Substitutions in a minibinder against a Cro/C1-type HTH protein

The target was a Cro/C1-type HTH DNA-binding domain-containing protein from Bacillota.

Target sequence: MTIENQLRELITSKYGSLREFTFNIGIPYSTLSTILKNGIMTATMLNMVKICTALNIKLDELVSGKLVENEPSIPLLDVEKIIEHTKISIENPNVKIEGKIMNENTKKLLMNSLDLSYQLALKMRKNL

Starting binder sequence: SEIERLSYFLGVLQMGHSLITAEFARYKKRADATKKETKEYERKIKMLAKSIKIVERAIAYAAQ

Co-folded model of the target and the binder:
Amino acid sequence: MTIENQLRELITSKYGSLREFTFNIGIPYSTLSTILKNGIMTATMLNMVKICTALNIKLDELVSGKLVENEPSIPLLDVEKIIEHTKISIENPNVKIEGKIMNENTKKLLMNSLDLSYQLALKMRKNL
Amino acid sequence: SEIERLSYFLGVLQMGHSLITAEFARYKKRADATKKETKEYERKIKMLAKSIKIVERAIAYAAQ
């Protein structure tokens, strides 16, 4: 089975359809259709990252032609560590994004978004 | 690597966006839903969407 067919099957199993998948991750349907028809090497790196993140598969393995899933759902402790490390990076006055020092409005936006995401994850876990 | 780190960041933001979108869908069905709380949900969703686009651009930049 080709990597593209394996990818198609994983998408359908997790999202029900290719159209539902593309709607949820913000890729045009025609873009995904082209990738699956013509090969994963036709995808931009951004689209590969979006696909891998949504399907929880390893990007470096997909680029090499293998479909390898990450561990199931990140435990809350791992999310907290990721958020802590990201906050430290963003708080560095010399932190760069797109090759430029990140301005204060962008720092606040990203920090507030991380805090919100963390609180939502905590809420979901405690909803027993 | 920078792309891997940005990918984890994107994953966290997408998780938050999915969770609040589902929460808002449930909230909109309530008989006691208010305009004030609806606007707060919309503001938060917009904030997460904006942050997602920033990180997506950063990934595209790093991939060049």

Structures and binding changes alike were computed rather than measured, reflecting how a model predicted and judged each variant's interface.

1. The first candidate carried T34N, K50E and I59L. The binder's loop residue T34 had no steady partner, while on its second helix K50 lay against target L109 and I59 against target L46 and V49. Predicted binding was essentially unchanged, and the starting design stayed. E50 still reached target L109 and L59 made no lasting contact, suggesting that the original packing at position 59 was dispensable.

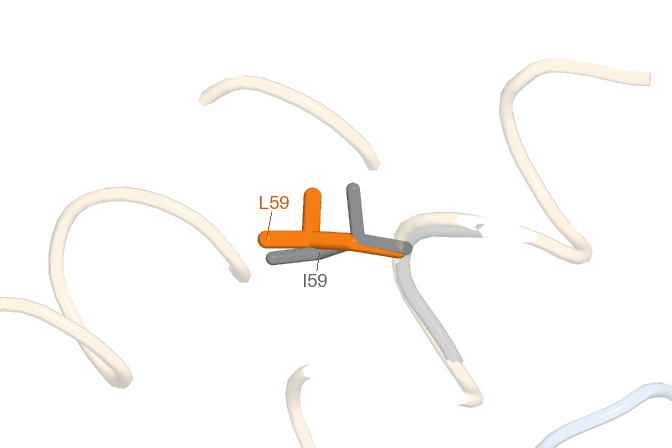
The I59L site, with the old binder laid onto the new pose and no target residue near enough to draw; close-ups show old side chains in gray, new ones in orange and target residues in blue. The close-ups each come from a single predicted structure, whose polar contacts are dashed; the text counts only contacts that most of the models share.

2. Next came V12T, M47H and L48N. On the binder's first helix, V12 touched target I83 and L114; on its second, M47 and L48 together covered target L109, N112, S113 and L116. Predicted affinity decreased sharply. H47 formed hydrogen bonds to target S113 and the L109 backbone, but T12 and N48 only grazed the target. The new bonds probably could not repay the loss of nonpolar packing.

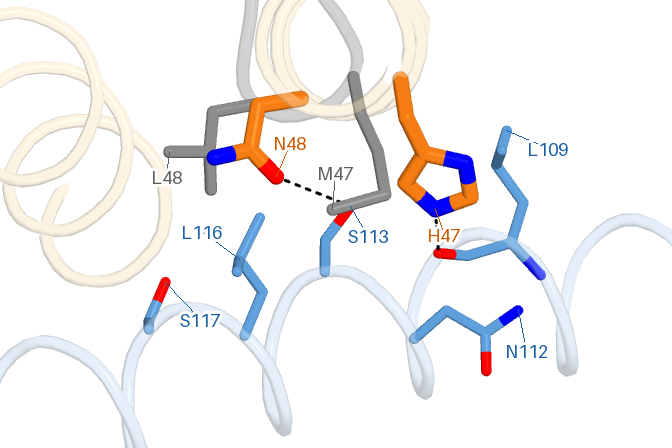
M47H and L48N beside target L109, N112, S113, L116 and S117.

3. Y8E and K50E placed a glutamate on each binder helix, where Y8 had rested on target I82 and K50 on target L109. This candidate outperformed the start in silico and became the best design so far. E8 kept its contact with target I82, while E50 hardly reached L109. Elsewhere, binder L10 and A60 picked up target T53 and M45, and binder E56 lost its salt bridge to target K50. K50E had brought no gain in candidate 1, which hints at Y8E, but neither was tested alone and the contacts offered no clear explanation.

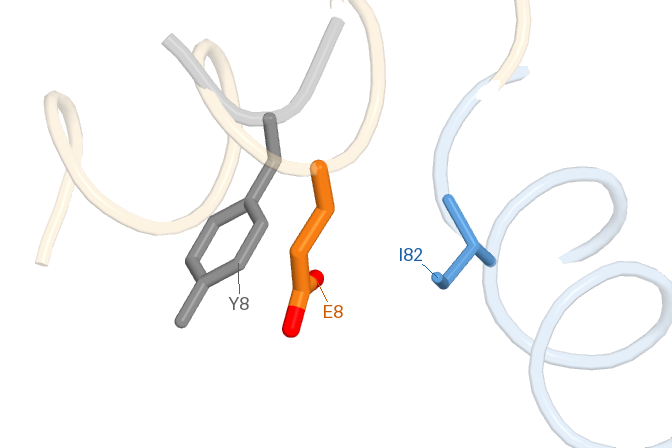
Y8E beside target I82.

4. With both glutamates in the parent, V12A, L13Y and E50Q were tried together. Binder V12 sat against target I82 and I83, L13 against S113, and E50 at the edge of L109. Predicted binding was far weaker, and the binder could not be placed with confidence. Alanine may have left a gap while tyrosine crowded the neighbouring site.

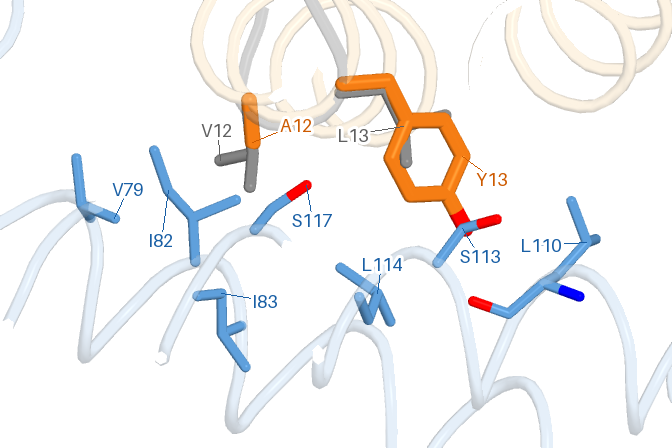
L13Y and V12A laid onto the earlier pose, with target V79, I82, I83, L110, S113, L114 and S117.

5. I20V shortened a first-helix side chain that touched target L116 and L120, and R57I replaced a second-helix arginine paired with target E98. The candidate underperformed badly in silico. V20 reached only L120, and I57 lay against E98 with no charge to complement it. Either the thinner packing or the lost salt bridge could have been responsible.

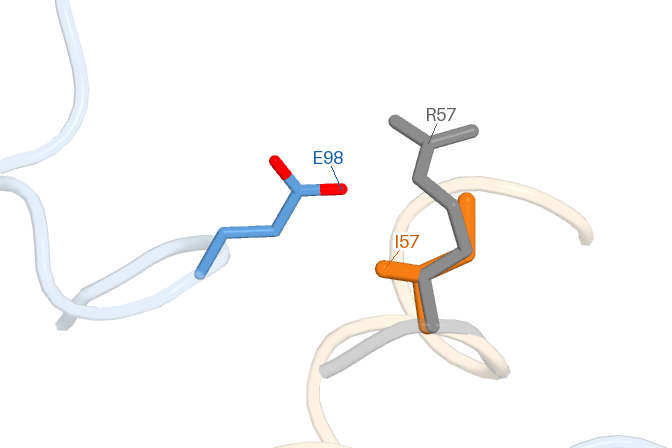
R57I beside target E98.

6. This candidate combined I3M, R57N and A58R. Binder I3, in a loop, had no regular partner, R57 held the salt bridge to target E98, and A58 nestled against target I97. There was a large decrease in predicted affinity. Although R58 hydrogen-bonded to the backbone of target K96, N57 scarcely met E98, and contacts with target M45, V49 and T53 were lost. The missing ion pair and the extra bulk at position 58 were both plausible causes.

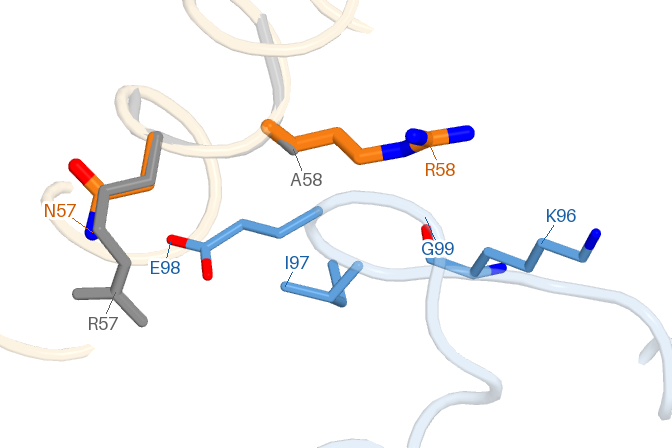
A58R and R57N near target K96, I97, E98 and G99, with the old binder laid onto the new pose.

7. L13K was paired with R57N, changing the binder residues that met target S113 and E98, respectively. Predicted binding was much weaker, and no reliable pose emerged. Besides giving up the salt bridge, the pair probably put a charge close to target L110 and L114, where shedding its water would be costly.

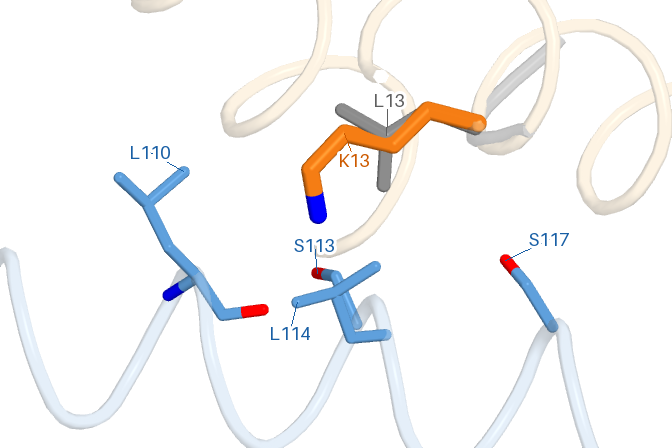
L13K laid onto the earlier pose, with target L110, S113, L114 and S117.

8. E50I and A60E both fell on the binder's second helix, where E50 brushed target L109 and A60 touched target M45. In silico, the pair underperformed by a wide margin. I50 settled against L109 and E60 met target L46, while binder L10 and E56 lost their contacts with target T53 and V49. Glutamate may have suited that largely nonpolar patch poorly, though its effect was not isolated.

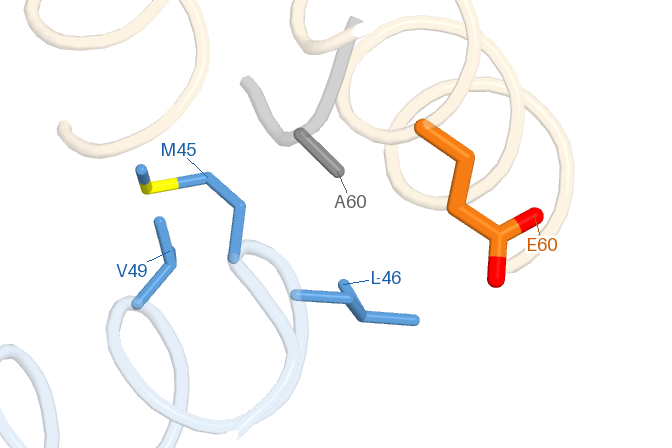
A60E beside target M45, L46 and V49.

9. A60E appeared again, now with E8N and I20L. Binder A60 had touched target M45, E8 had touched I82, and I20 had spanned L116 and L120. Predicted affinity decreased, though less steeply than in the previous candidate. N8 kept I82, E60 again met target L46, and L20 retained only L120. Like valine, leucine missed target L116, so the shape of isoleucine may matter at position 20.

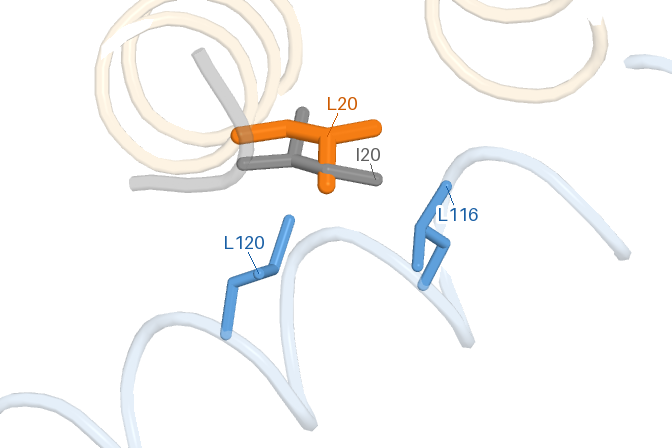
I20L beside target L116 and L120.

10. L13Y, L48Y and S51L all surrounded target S113. Binder L13 and L48 leaned on it, L48 also touched target L116, and S51 hydrogen-bonded to the serine. Modelled binding became far weaker, with no trustworthy pose to inspect. Three larger side chains probably overfilled the space against this target helix, and leucine could not replace the hydroxyl of S51.

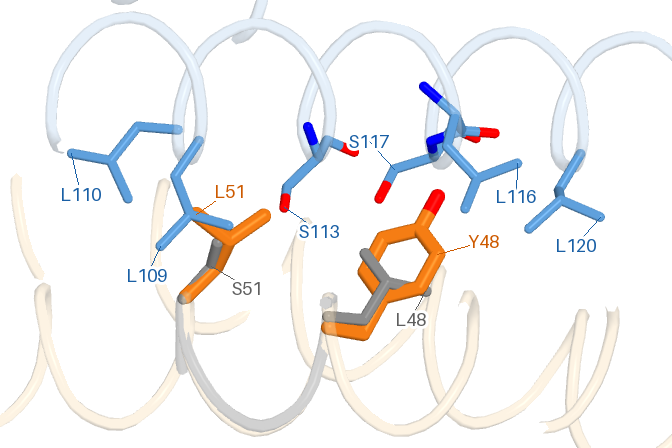
S51L and L48Y laid onto the earlier pose, with target L109, L110, S113, L116, S117 and L120.

11. E8D shortened the binder side chain on target I82, and S51N altered the hydrogen-bond partner of target S113. Predicted affinity dropped steeply, and the binder's placement was uncertain. Both candidates that enlarged S51 had now fared poorly, consistent with a site that fits only a small side chain, although each carried other substitutions.

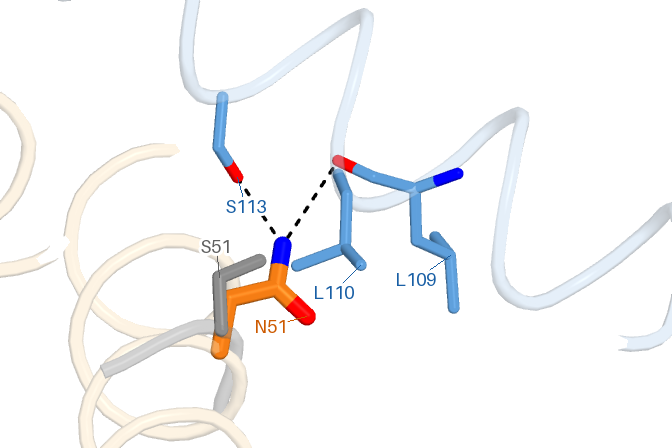
S51N with target L109, L110 and S113.

12. The next set was E23L, M47F and I59Q. On the binder's first helix, E23 formed a salt bridge with target K123; on its second, M47 covered target L109, N112 and L116, and I59 touched V49. The candidate greatly underperformed the best design so far in silico. F47 kept methionine's partners and added target S113, but L23 only skimmed target L120 and Q59 had no stable contact. Loss of the salt bridge was a likely contributor.

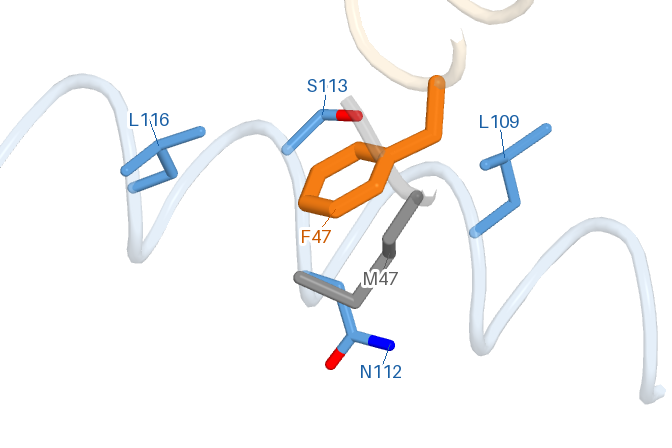
M47F beside target L109, N112, S113 and L116.

13. R30S and A31K changed the loop between the binder's helices, where neither residue had a consistent target contact. Predicted affinity held about level, and the pair was not kept. The new residues also stayed clear of the target, which probably explains the indifference.

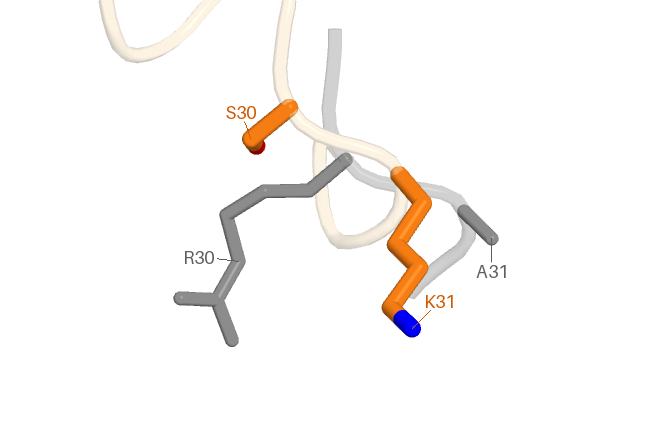
R30S and A31K, with no target residue near enough to draw.

14. V12S and A60F replaced the binder's valine against target I82 and I83 and its alanine against target M45. Binding was predicted to be far weaker, and no dependable pose was found. Threonine, alanine and serine at position 12 had all accompanied large losses. That suggests a need for valine's nonpolar bulk, although none was tested alone and F60 may have clashed here.

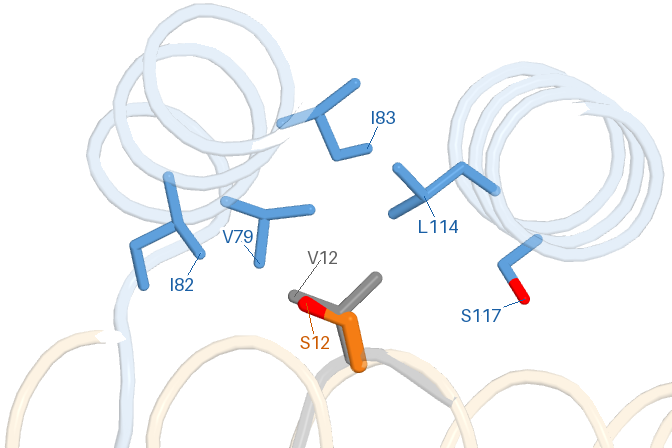
V12S laid onto the earlier pose, with target V79, I82, I83, L114 and S117.

15. L48E and E56Q changed two second-helix residues, the first lying on target S113 and L116 and the second on target V49. The candidate performed about equally in silico and was not carried forward. E48 preserved leucine's contacts and hydrogen-bonded to target S113 and S117, while Q56 had no steady partner. Unlike the shorter asparagine of candidate 2, glutamate apparently could pack with its stem while the serines satisfied its carboxylate.

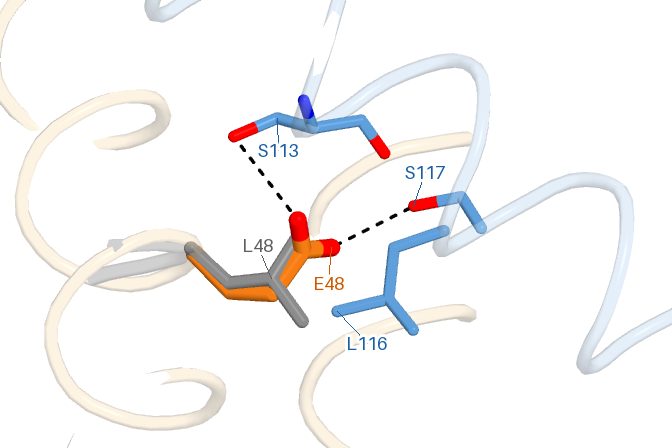
L48E near target S113, L116 and S117, with the old binder laid onto the new pose.

16. F9M was combined with I59L. On the binder's first helix, F9 sat among target T86, I90, L110 and L114, while I59 touched target V49. Predicted binding hardly moved, so the best design so far stood. M9 kept only L114, but binder L59 met target V49 and L59, and binder V12 traded target I83 for V79 and L114, with its backbone hydrogen-bonding to target S117. These adjustments may have offset the loss of the ring.

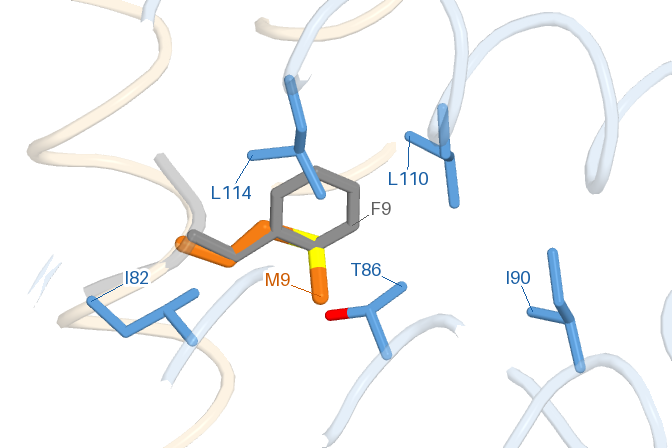
F9M among target I82, T86, I90, L110 and L114.

17. E4I, G16A and E56Q came together. Binder E4, in the N-terminal loop, had no persistent contact, G16 on the first helix barely reached target S117 and L120, and E56 lay on target V49. Predicted affinity increased, making this the best design so far. The pose shifted: I4 met target V95, A16 rested on S117, Q56 hydrogen-bonded to target Y15, and the backbone of binder I3 bonded to target S89. Some packing was lost, including that of binder L13 on target S113. Isoleucine plausibly anchored the loop, while alanine filled a small gap and steadied the helix, but the credit could not be divided among the three.

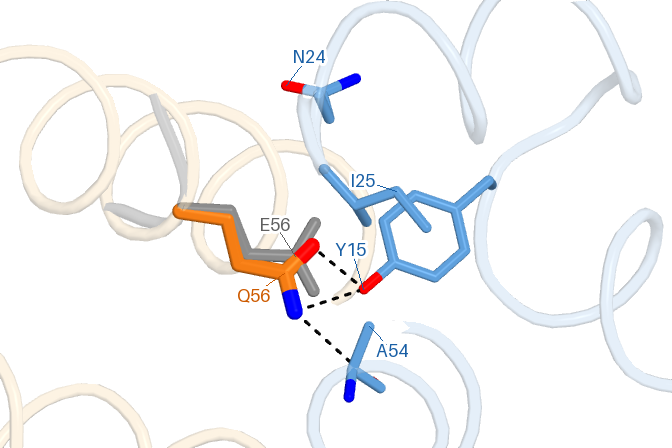
E56Q near target Y15, N24, I25 and A54, with the old binder laid onto the new pose.

18. M15Y, E23W and A58E were made on that new background. Binder M15, on the first helix, touched target P72 and V79, E23 paired with target K123, and A58 lay against target I97. Predicted binding was much weaker. W23 spread over target L120, K123 and M124, and E58 hydrogen-bonded to the target's E98 backbone, but Y15 merely brushed M124 and the bond to target S89 disappeared. As in candidate 12, added packing seemed unable to make up for losses that included the salt bridge to K123.

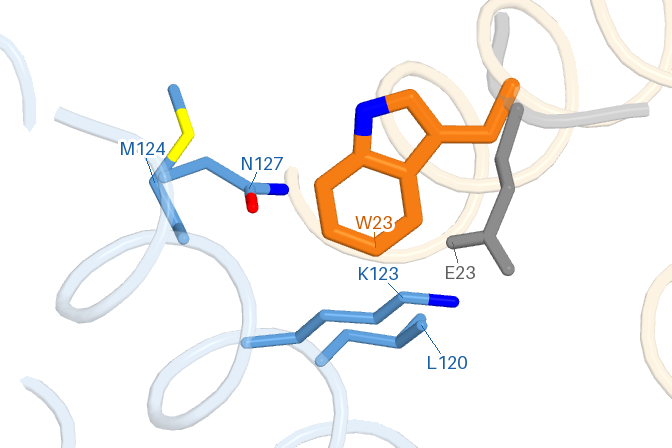
E23W beside target L120, K123, M124 and N127.

The best design overall was candidate 17, which carried Y8E and K50E from candidate 3 along with E4I, G16A and E56Q. Its predicted binding was far stronger than that of the start, and its interface was modelled with confidence.

Final binder sequence: SEIIRLSEFLGVLQMAHSLITAEFARYKKRADATKKETKEYERKIKMLAESIKIVQRAIAYAAQ

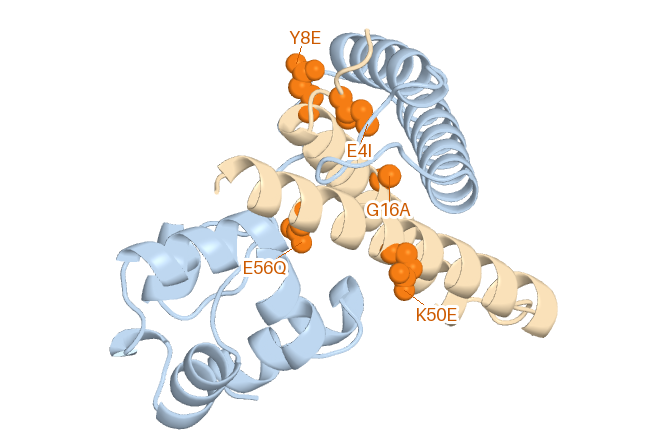
The final complex, with the target in pale blue, the binder in pale orange and the side chains that differ from the start as orange spheres.

The predictions favored a binder with a closely fitted nonpolar face. Binder F9 and V12 covered the target surface formed by I82, I83, I90, L110 and L114, while binder L19, I20, M47 and L48 followed the target helix from L109 to M124. Valine at 12 and isoleucine at 20 looked worth keeping, whereas methionine at 9 and glutamate at 48 were tolerated. Small side chains seemed to suit the close approaches of binder A16, S51 and A58 to target S117, S113 and I97.

Around that face, the predictions favored salt bridges from binder E23 to target K123 and from binder R57 to target E98. The gains came with glutamates at 8 and 50, and then with alanine at 16, a nonpolar residue at 4 reaching target V95 and a glutamine at 56 bonding to target Y15. The loop between the helices appeared permissive. Candidates fared worse in silico when they broke either salt bridge, made position 12 smaller or polar, or put bulk or charge at 13, 51, 58 or 60. Because substitutions always came in groups, each of these preferences remains an inference.